# Learning a Binder Interface by Replacement: 4a-Hydroxytetrahydrobiopterin Dehydratase

The target is 4a-hydroxytetrahydrobiopterin dehydratase from Planctomycetota; the sequence shown may be one domain of it.

Target: MTERKRCKPCEGGVPKLTPAEAVEQGKETPLWEIDDESLAITRTFKCNRFTDAVELINKIAEIAEDQGHHPDLHLTGYRNLKVLLTTHAISGLSENDFIVAGDIDRVCGS

Starting binder, the first parent sequence: MSEEEKELLEKLRKMLRYAEKITVTITESDEEEEFDEDDVEELLDIILRLPENGDFELTIYMG

Computed backbone of the complex, before any changes:
């Protein structure tokens, strides 16, 4: 409750999370799906209208800029926003992915 | 321009400032177009023409 986690630079030489570690981290973000290879997590938001989806994108962008760690965003069908988090520097998941996922969940009221 | 369209334009302008680039891909076409902050009105035009049940994807690259 009292402390928000902060992303840290994740350069080469830091190992990506193992599948077991990703599952453990995912307990804090249960709405996010871990992919089959444990290299990315995703959450899809079904918004009411396109303008609501764009507003959500802008909120996510603010989180990403603040944390220095950016998701990939895919908007389909006007209102289906897929958010994908991975750490490109290590070609896999890091704690940063789960930190940003948690920040996004808190903005969305979950 | 309506008030709702003005609000959408402002939100799109903000989105284009955050993004490194935005691409629009229409599933039935091989056509892909890139947009930056100078293209906000063109992006709005395309979005207003897209069918709600149409297959398209906006990909937002933030960096």
């Amino acid at each position: 409750m009292t402390e928000r986690k902060r992303c840290k630079p994740c350069e080469g030489g830091v190992p990506k999370l193992t599948p077991a570690e990703a599952v453990e981290q995912g307990k804090e973000t249960p709405l996010w799906e871990i992919d089959d290879e444990s290299l990315a997590i995703t959450r899809t938001f079904k918004c009411n209208r396109f303008t609501d989806a764009v507003e959500l994108i802008n909120k996510i962008a603010e989180i990403a800029e603040d944390q220095g760690h950016h998701p990939d965003l895919h908007l389909t069908g006007y209102r289906n926003l897929k958010v994908l988090l991975t750490t490109h520097a290590i070609s896999g998941l890091s704690e940063n992915d789960f930190i940003v996922a948690g920040d996004i969940d808190r903005v969305c009221g979950s | 321009m309506s008030e709702e369209e003005k609000e959408l334009l402002e939100k799109l302008r903000k989105m284009l400032r955050y993004a490194e680039k935005i691409t629009v891909t229409i599933t039935e076409s091989d056509e892909e177009e890139e947009f930056d902050e100078d293209d906000v009105e063109e992006l709005l035009d395309i979005i207003l023409r897209l069918p709600e049940n149409g297959d398209f994807e906006l990909t937002i690259y933030m960096g």

Every structure and every effect described here is computed by a structural model, not measured: a likely prediction, still unverified.

## 1. Leu48Phe + Glu52Ile

Q: In the binder, Leu48 sits on helix 2 without a steady target contact, and Glu52 sits in a loop, lightly touching target Gly77 and Tyr78. What does the mutant Leu48Phe + Glu52Ile do?

A: It is predicted to be deleterious. The model finds no reliable placement for the mutant, so its new contacts cannot be read. Ile52 swaps a charged side chain for a hydrophobic one, but the pair leaves the cause open. The parent sequence stays.

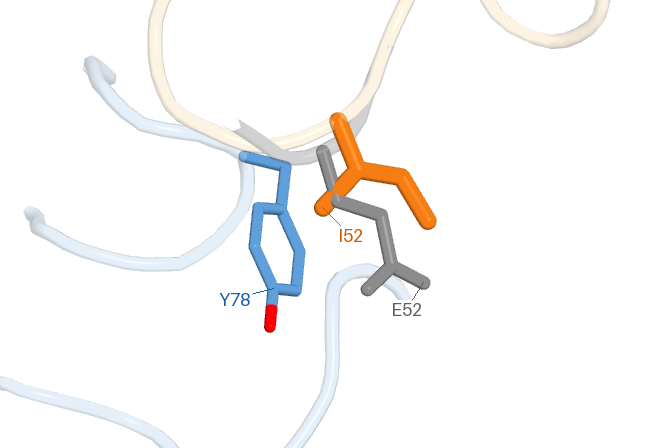
Glu52Ile on the binder, with the old side chain in gray, the new one in orange and target Tyr78 in blue. Only one of the repeated predictions is pictured each time, with dashes for its possible hydrogen bonds; the text follows the consensus of the predictions, so the two can differ.

## 2. Met15Phe + Glu52Ile

Q: Binder Met15, on helix 1, lies against target Ile57, and its backbone hydrogen-bonds to target Asn58. Glu52 is again the loop residue near Gly77 and Tyr78. How does Met15Phe + Glu52Ile fare?

A: This mutant, too, is predicted to be deleterious, with no dependable pose to interpret. Phe is bulkier and more rigid than Met, which may suit this spot poorly. Yet Glu52Ile is also present in the previous mutant, so neither replacement can be singled out. The parent sequence is unchanged.

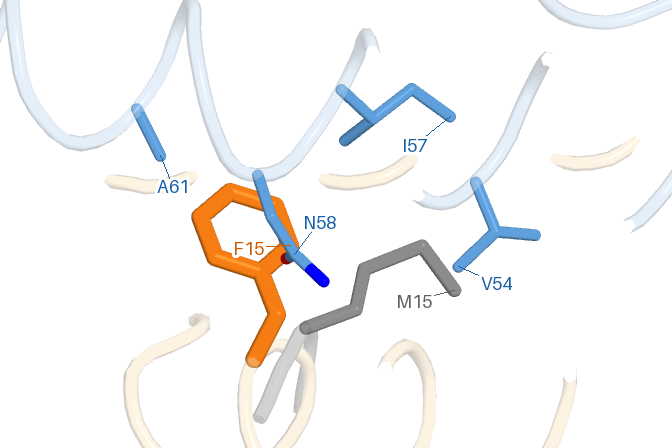
Met15Phe laid onto the earlier design's pose, with target Val54, Ile57, Asn58 and Ala61.

## 3. Glu57Asp

Q: Binder Glu57, on strand 3, hydrogen-bonds to target His74 and also touches Thr76. What follows from Glu57Asp, which keeps the negative charge on a shorter side chain?

A: The replacement is predicted to be neutral. Asp57 still touches Thr76 but no longer contacts His74, probably because its side chain is shorter. The hydrogen bond to His74 therefore seems to add little to the predicted binding. The parent sequence is kept.

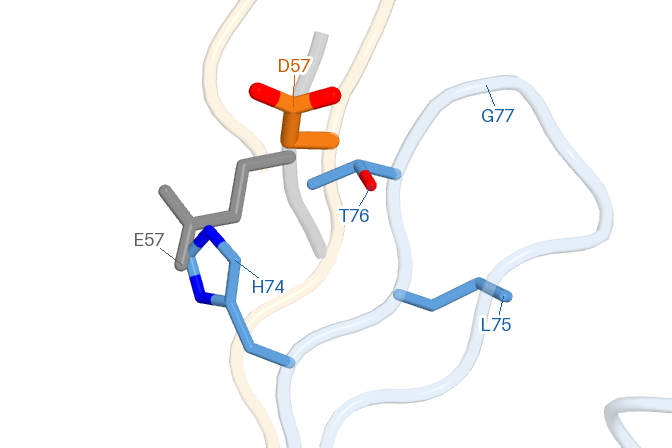
Glu57Asp beside target His74, Leu75, Thr76 and Gly77.

## 4. Leu50Ile + Glu52Arg

Q: Binder Leu50, in the loop after helix 2, hydrogen-bonds through its backbone to target Tyr78, while nearby Glu52 has only light contact with Gly77 and Tyr78. What does Leu50Ile + Glu52Arg change?

A: Very little: the mutant is predicted to be neutral. Ile50 keeps the backbone hydrogen bond and now rests its side chain on Tyr78; Arg52 grazes Tyr78 alone. A backbone bond can survive a change of side chain, which may be why position 50 accepts Ile here. The parent sequence carries on as before.

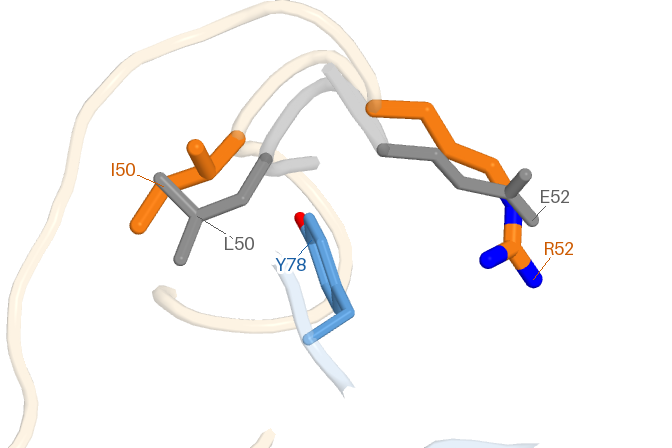
Leu50Ile and Glu52Arg near target Tyr78.

## 5. Leu12Ile + Ile47Met

Q: Two hydrophobic binder residues change together. Leu12, on helix 1, touches target Val54; Ile47, on helix 2, touches target Phe50. What is the effect of Leu12Ile + Ile47Met?

A: The mutant is predicted to be deleterious, and its pose is too uncertain to yield contacts. Both replacements remain hydrophobic, so lost greasiness is not an obvious explanation; side-chain shape may matter instead. Which position is responsible stays unknown, and the parent sequence holds.

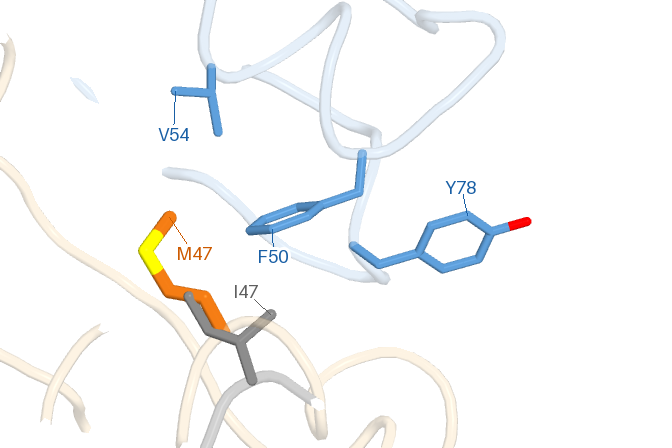
Ile47Met near target Phe50, Val54 and Tyr78.

## 6. Tyr18His

Q: Binder Tyr18, on helix 1, spreads over target Ala61, Glu62 and Glu65. What happens with Tyr18His?

A: This single replacement is predicted to be deleterious. No trustworthy pose emerges for the mutant. His is smaller and more polar than Tyr, so it probably covers this patch of the target less well. The parent sequence retains Tyr18.

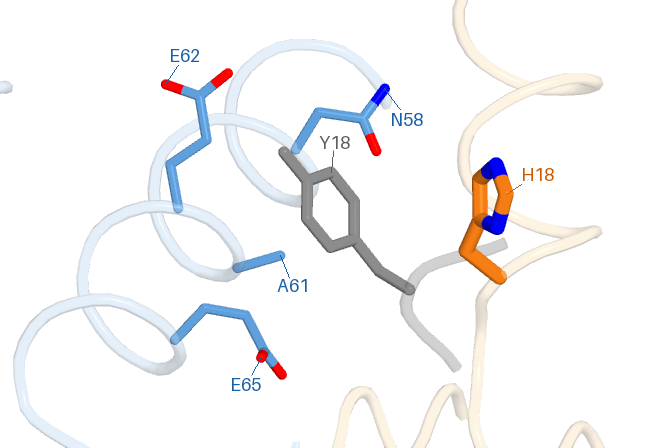
Tyr18His laid onto the earlier design's pose, with target Asn58, Ala61, Glu62 and Glu65.

## 7. Leu50His + Leu58His

Q: Binder Leu50 makes its backbone hydrogen bond to target Tyr78. Leu58, on strand 3, pairs backbone to backbone with target Leu75 and also rests its side chain there. How does Leu50His + Leu58His turn out?

A: It is predicted to be deleterious, again without a pose firm enough to read. Each His puts a polar ring where a hydrophobic side chain was, a likely handicap beside Leu75. The pair alone cannot say which His matters more. The parent sequence does not change.

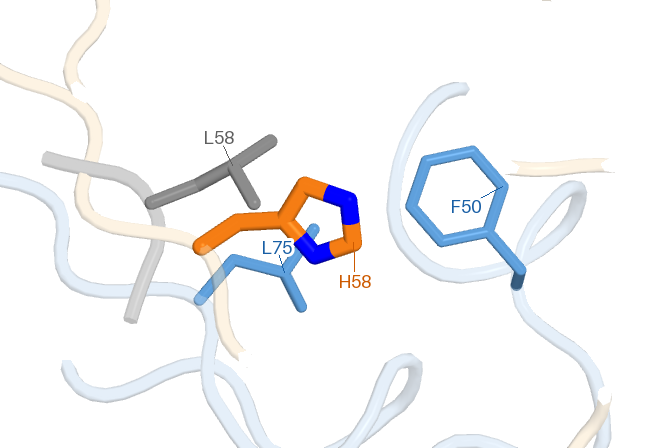
Leu58His near target Phe50 and Leu75.

## 8. Leu58His

Q: Now Leu58His stands alone, with Leu50 left in place. The old residue is the same strand residue, paired with and lying against target Leu75. What does the mutant do?

A: It is predicted to be strongly deleterious. The model cannot place it confidently, so the fate of the strand pairing is unknown. Because nothing else changes, the harm belongs to this replacement, plausibly because a polar ring is a poor substitute for Leu against Leu75. The parent sequence keeps Leu58.

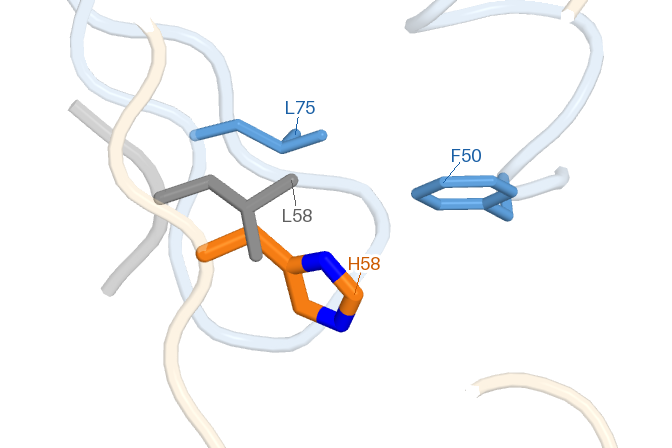
Leu58His as a single replacement, with target Phe50 and Leu75.

## 9. Leu48Phe + Glu52Tyr

Q: Binder Leu48 has no steady contact with the target, and Glu52 only skims Gly77 and Tyr78. What does Leu48Phe + Glu52Tyr bring?

A: The mutant is predicted to be neutral. Neither new aromatic side chain holds a steady target contact. Elsewhere, binder Phe56 gains contact with target Phe50, while Glu57 loses its hydrogen bond to His74. With Phe48 present, Tyr52 is thus better tolerated than Ile52 was, though the contacts do not explain why. The parent sequence remains.

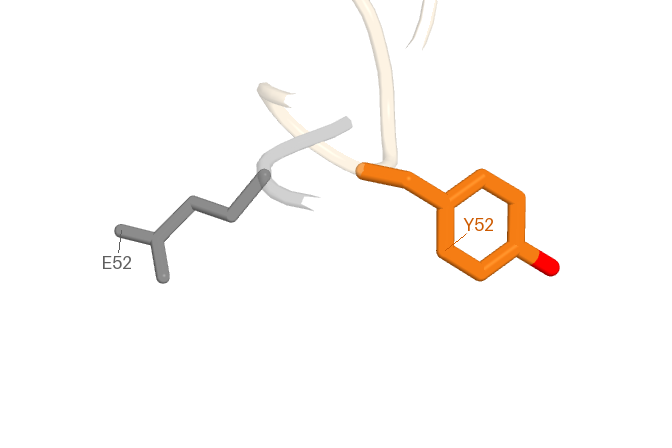
Glu52Tyr, with the old binder laid onto the new pose and no target residue close enough to be drawn.

## 10. Leu8Phe + Phe56Leu

Q: Binder Leu8, on helix 1, touches target Phe50 and Thr51; Phe56, on strand 3, covers target Gly77 and Tyr78. What if the two residue types trade places, as Leu8Phe + Phe56Leu?

A: The exchange is predicted to be deleterious, and no clear pose shows the new contacts. Total hydrophobic content is preserved, so the placement of the large and small side chains probably matters. The separate contributions are unresolved, and the parent sequence stands.

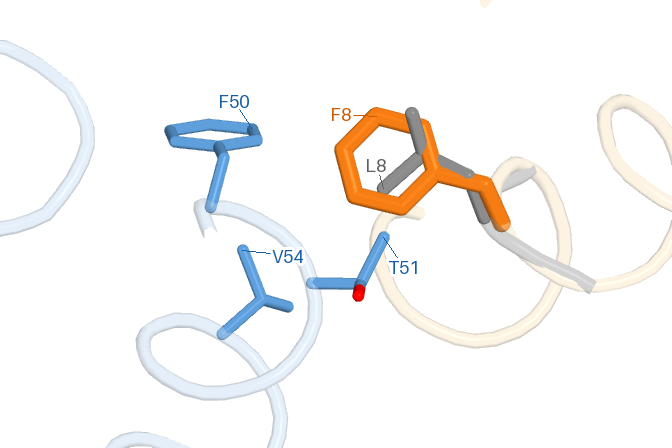
Leu8Phe near target Phe50, Thr51 and Val54.

## 11. Lys11Leu

Q: Binder Lys11, on helix 1, forms a salt bridge with target Glu55, and its backbone hydrogen-bonds to Asn58. What does Lys11Leu do, giving up the charge?

A: It is predicted to be strongly beneficial. Leu11 keeps the backbone bond and lies against target Thr51 and Glu55. Elsewhere, binder Gly54 gains a backbone pairing with target Gly77, and Ile60 reaches Ile57, while Leu12 loses most of its contact with Val54. Hydrophobic contact here probably outweighs the lost salt bridge. This mutant becomes the new parent sequence.

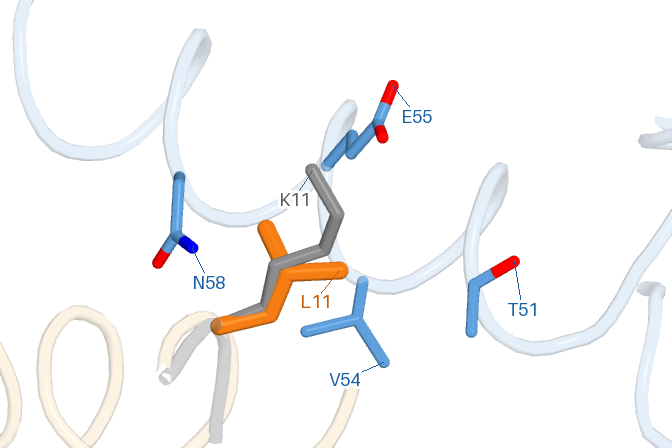
Lys11Leu among target Thr51, Val54, Glu55 and Asn58.

## 12. Leu11Tyr + Leu12Phe

Q: In the new parent sequence, binder Leu11 touches target Thr51 and Glu55 and keeps its backbone bond to Asn58, while neighbouring Leu12 has slight contact with Val54. What does Leu11Tyr + Leu12Phe do?

A: The mutant is predicted to be strongly deleterious, with no credible pose. Both replacements are larger and aromatic, so crowding against the target helix is a reasonable suspicion, though not one pinned to either residue. Leu11 and Leu12 stay in the parent sequence.

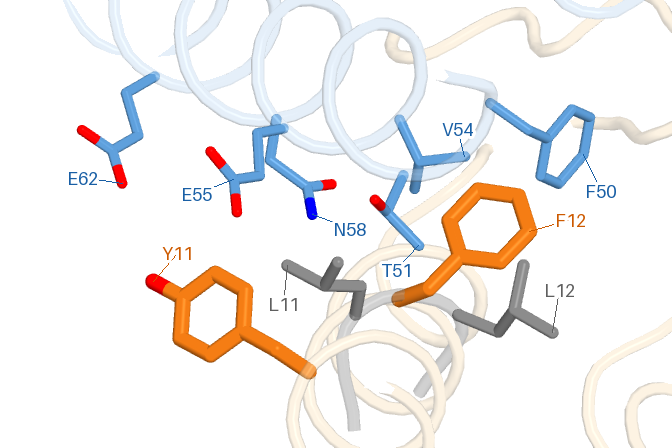
Leu11Tyr and Leu12Phe laid onto the earlier design's pose, with target Phe50, Thr51, Val54, Glu55, Asn58 and Glu62.

## 13. Glu52Arg + Leu58Asn

Q: Binder Glu52 now brushes only target Tyr78, and Leu58 still pairs with and rests on Leu75. What comes of Glu52Arg + Leu58Asn?

A: It is predicted to be strongly deleterious, and its contacts cannot be resolved. Asn58 is polar where Leu was hydrophobic, which may be the larger problem: Glu52Arg was part of a neutral mutant in the earlier parent sequence. That is suggestive, not proof. The parent sequence is retained.

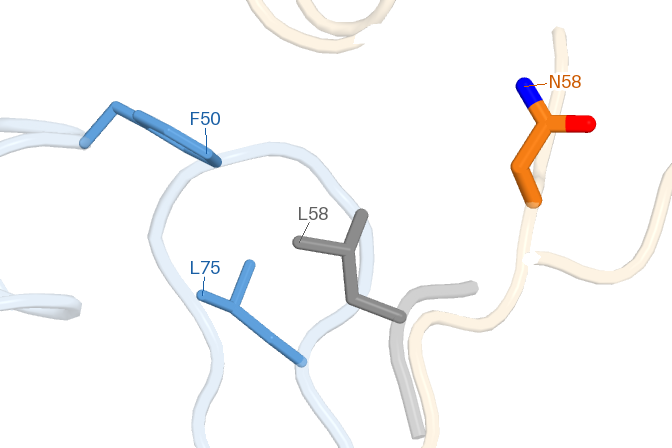
Leu58Asn laid onto the earlier design's pose, with target Phe50 and Leu75.

## 14. Glu52Gln + Met62Val

Q: Binder Met62, near the end of the chain, reaches target Ala61, His70 and Leu73; Glu52 brushes Tyr78. How does Glu52Gln + Met62Val perform?

A: The mutant is predicted to be strongly deleterious, and the model gives no settled pose. Val is shorter than Met and may not reach all three target residues, but Glu52Gln is not excluded as a contributor. The parent sequence keeps both old residues.

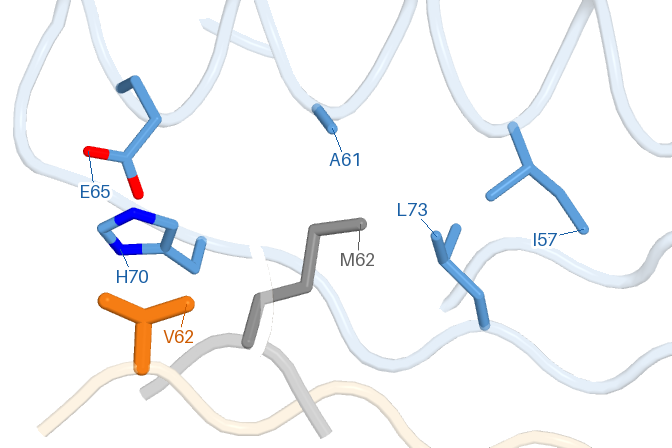
Met62Val near target Ile57, Ala61, Glu65, His70 and Leu73.

## 15. Met15Ser + Thr59Arg

Q: Binder Met15 touches target Val54 and Ile57 and hydrogen-bonds through its backbone to Asn58. Thr59, on strand 3, has slight contact with Leu73 and His74. What does Met15Ser + Thr59Arg do?

A: The mutant is predicted to be beneficial. Ser15 loses the hydrophobic contacts but keeps the backbone bond and adds a side-chain hydrogen bond to Asn58; Arg59 lies against His74. A small polar residue beside Asn58 and a longer one beside His74 may both help, but their shares are unknown. This becomes the parent sequence.

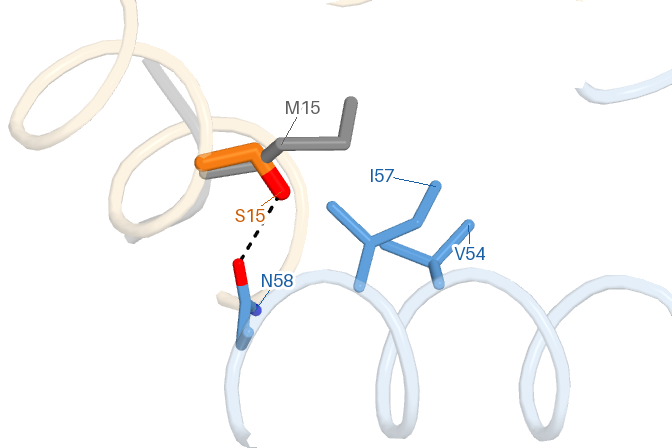
Met15Ser near target Val54, Ile57 and Asn58.

## 16. Ser15Ala + Tyr18Pro

Q: Binder Ser15 holds target Asn58 through backbone and side chain, and Tyr18 covers Ala61, Glu62 and Glu65. What is the result of Ser15Ala + Tyr18Pro?

A: It is predicted to be strongly deleterious. Ala15 keeps the backbone bond and touches Ile57 and Asn58, but the side-chain bond is gone; Pro18 reaches only Glu65. Elsewhere, Leu11 loses Glu55, Lys14 loses its contact with Asn58, and Leu50 loses its bond to Tyr78, despite new contacts from Ile47 to Tyr78 and Leu58 to Leu75. Pro generally disturbs helices, a likely but unisolated cause. The parent sequence is unaltered.

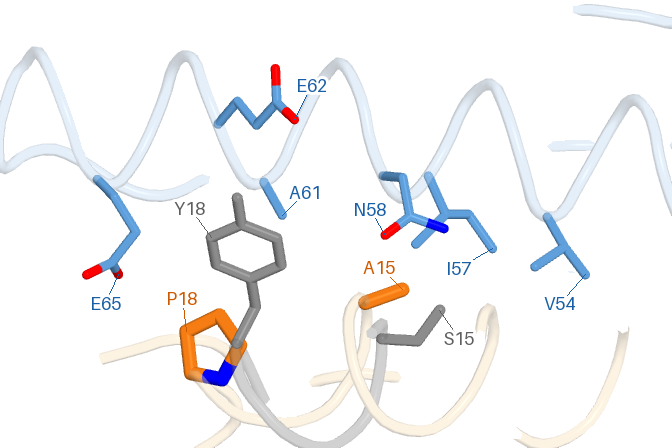
Ser15Ala and Tyr18Pro near target Val54, Ile57, Asn58, Ala61, Glu62 and Glu65.

## 17. Lys14Glu + Glu32Val

Q: Binder Lys14, on helix 1, touches target Asn58 and forms a salt bridge with Glu62. Glu32, on strand 2, has no steady target contact. What does Lys14Glu + Glu32Val do?

A: The mutant is predicted to be strongly deleterious. Glu14 still touches Asn58 but now places like charge near Glu62, a probable source of repulsion. Val32 remains without a steady contact, though an indirect effect is possible. Leu11 gains Val54 and Leu58 rests on Leu75, evidently without compensating. The parent sequence survives.

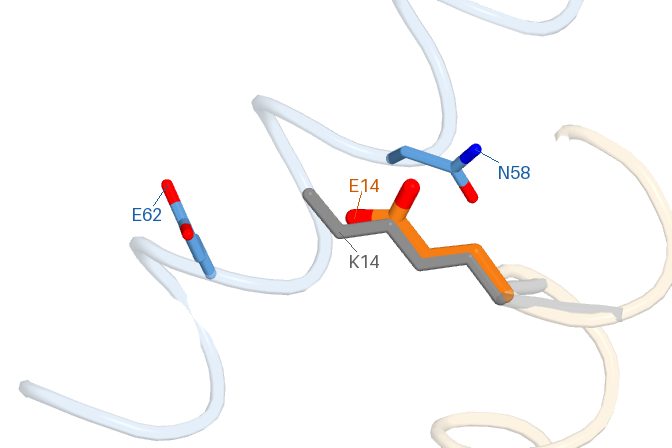
Lys14Glu near target Asn58 and Glu62.

## The best design

The best design is the parent sequence carrying Lys11Leu + Met15Ser + Thr59Arg, predicted to be strongly beneficial relative to the start.

Final binder: MSEEEKELLELLRKSLRYAEKITVTITESDEEEEFDEDDVEELLDIILRLPENGDFELRIYMG

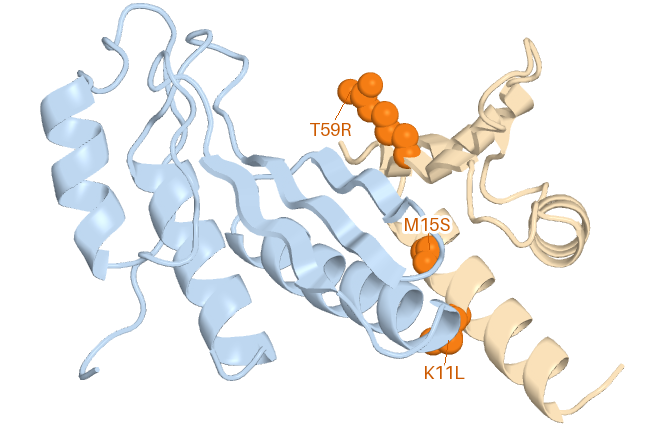
The whole final complex, with the target in pale blue, the binder in pale orange and the side chains that differ from the start as orange spheres.

## What this target wants from a binder

The predictions favor a binder helix along target residues Phe50 to Glu65 and a strand paired with Leu73 and Leu75. On the helix, position 11 wants a hydrophobic Leu, the clearest single gain. Position 14 appears to want positive charge facing Glu62, and position 18 a broad aromatic Tyr rather than His. Ser at 15 suits Asn58 in the best design, though its benefit was never separated from that of Arg59 beside His74.

On the strand, position 58 wants Leu: His alone is strongly deleterious, and Asn fails in company. Position 57 tolerates Asp. Met62 looks worth keeping, with the doubt that its replacement came paired. The same doubt covers Leu8, Leu12, Ile47 and Phe56, where even hydrophobic exchanges are deleterious in pairs. Position 52 is more permissive, but its outcome depends on the residue and its partners.

What the predictions advise against is polar side chains at 58, negative charge near Glu62, and, more tentatively, Pro within the helix or bulky aromatics at 11, 12 and 15.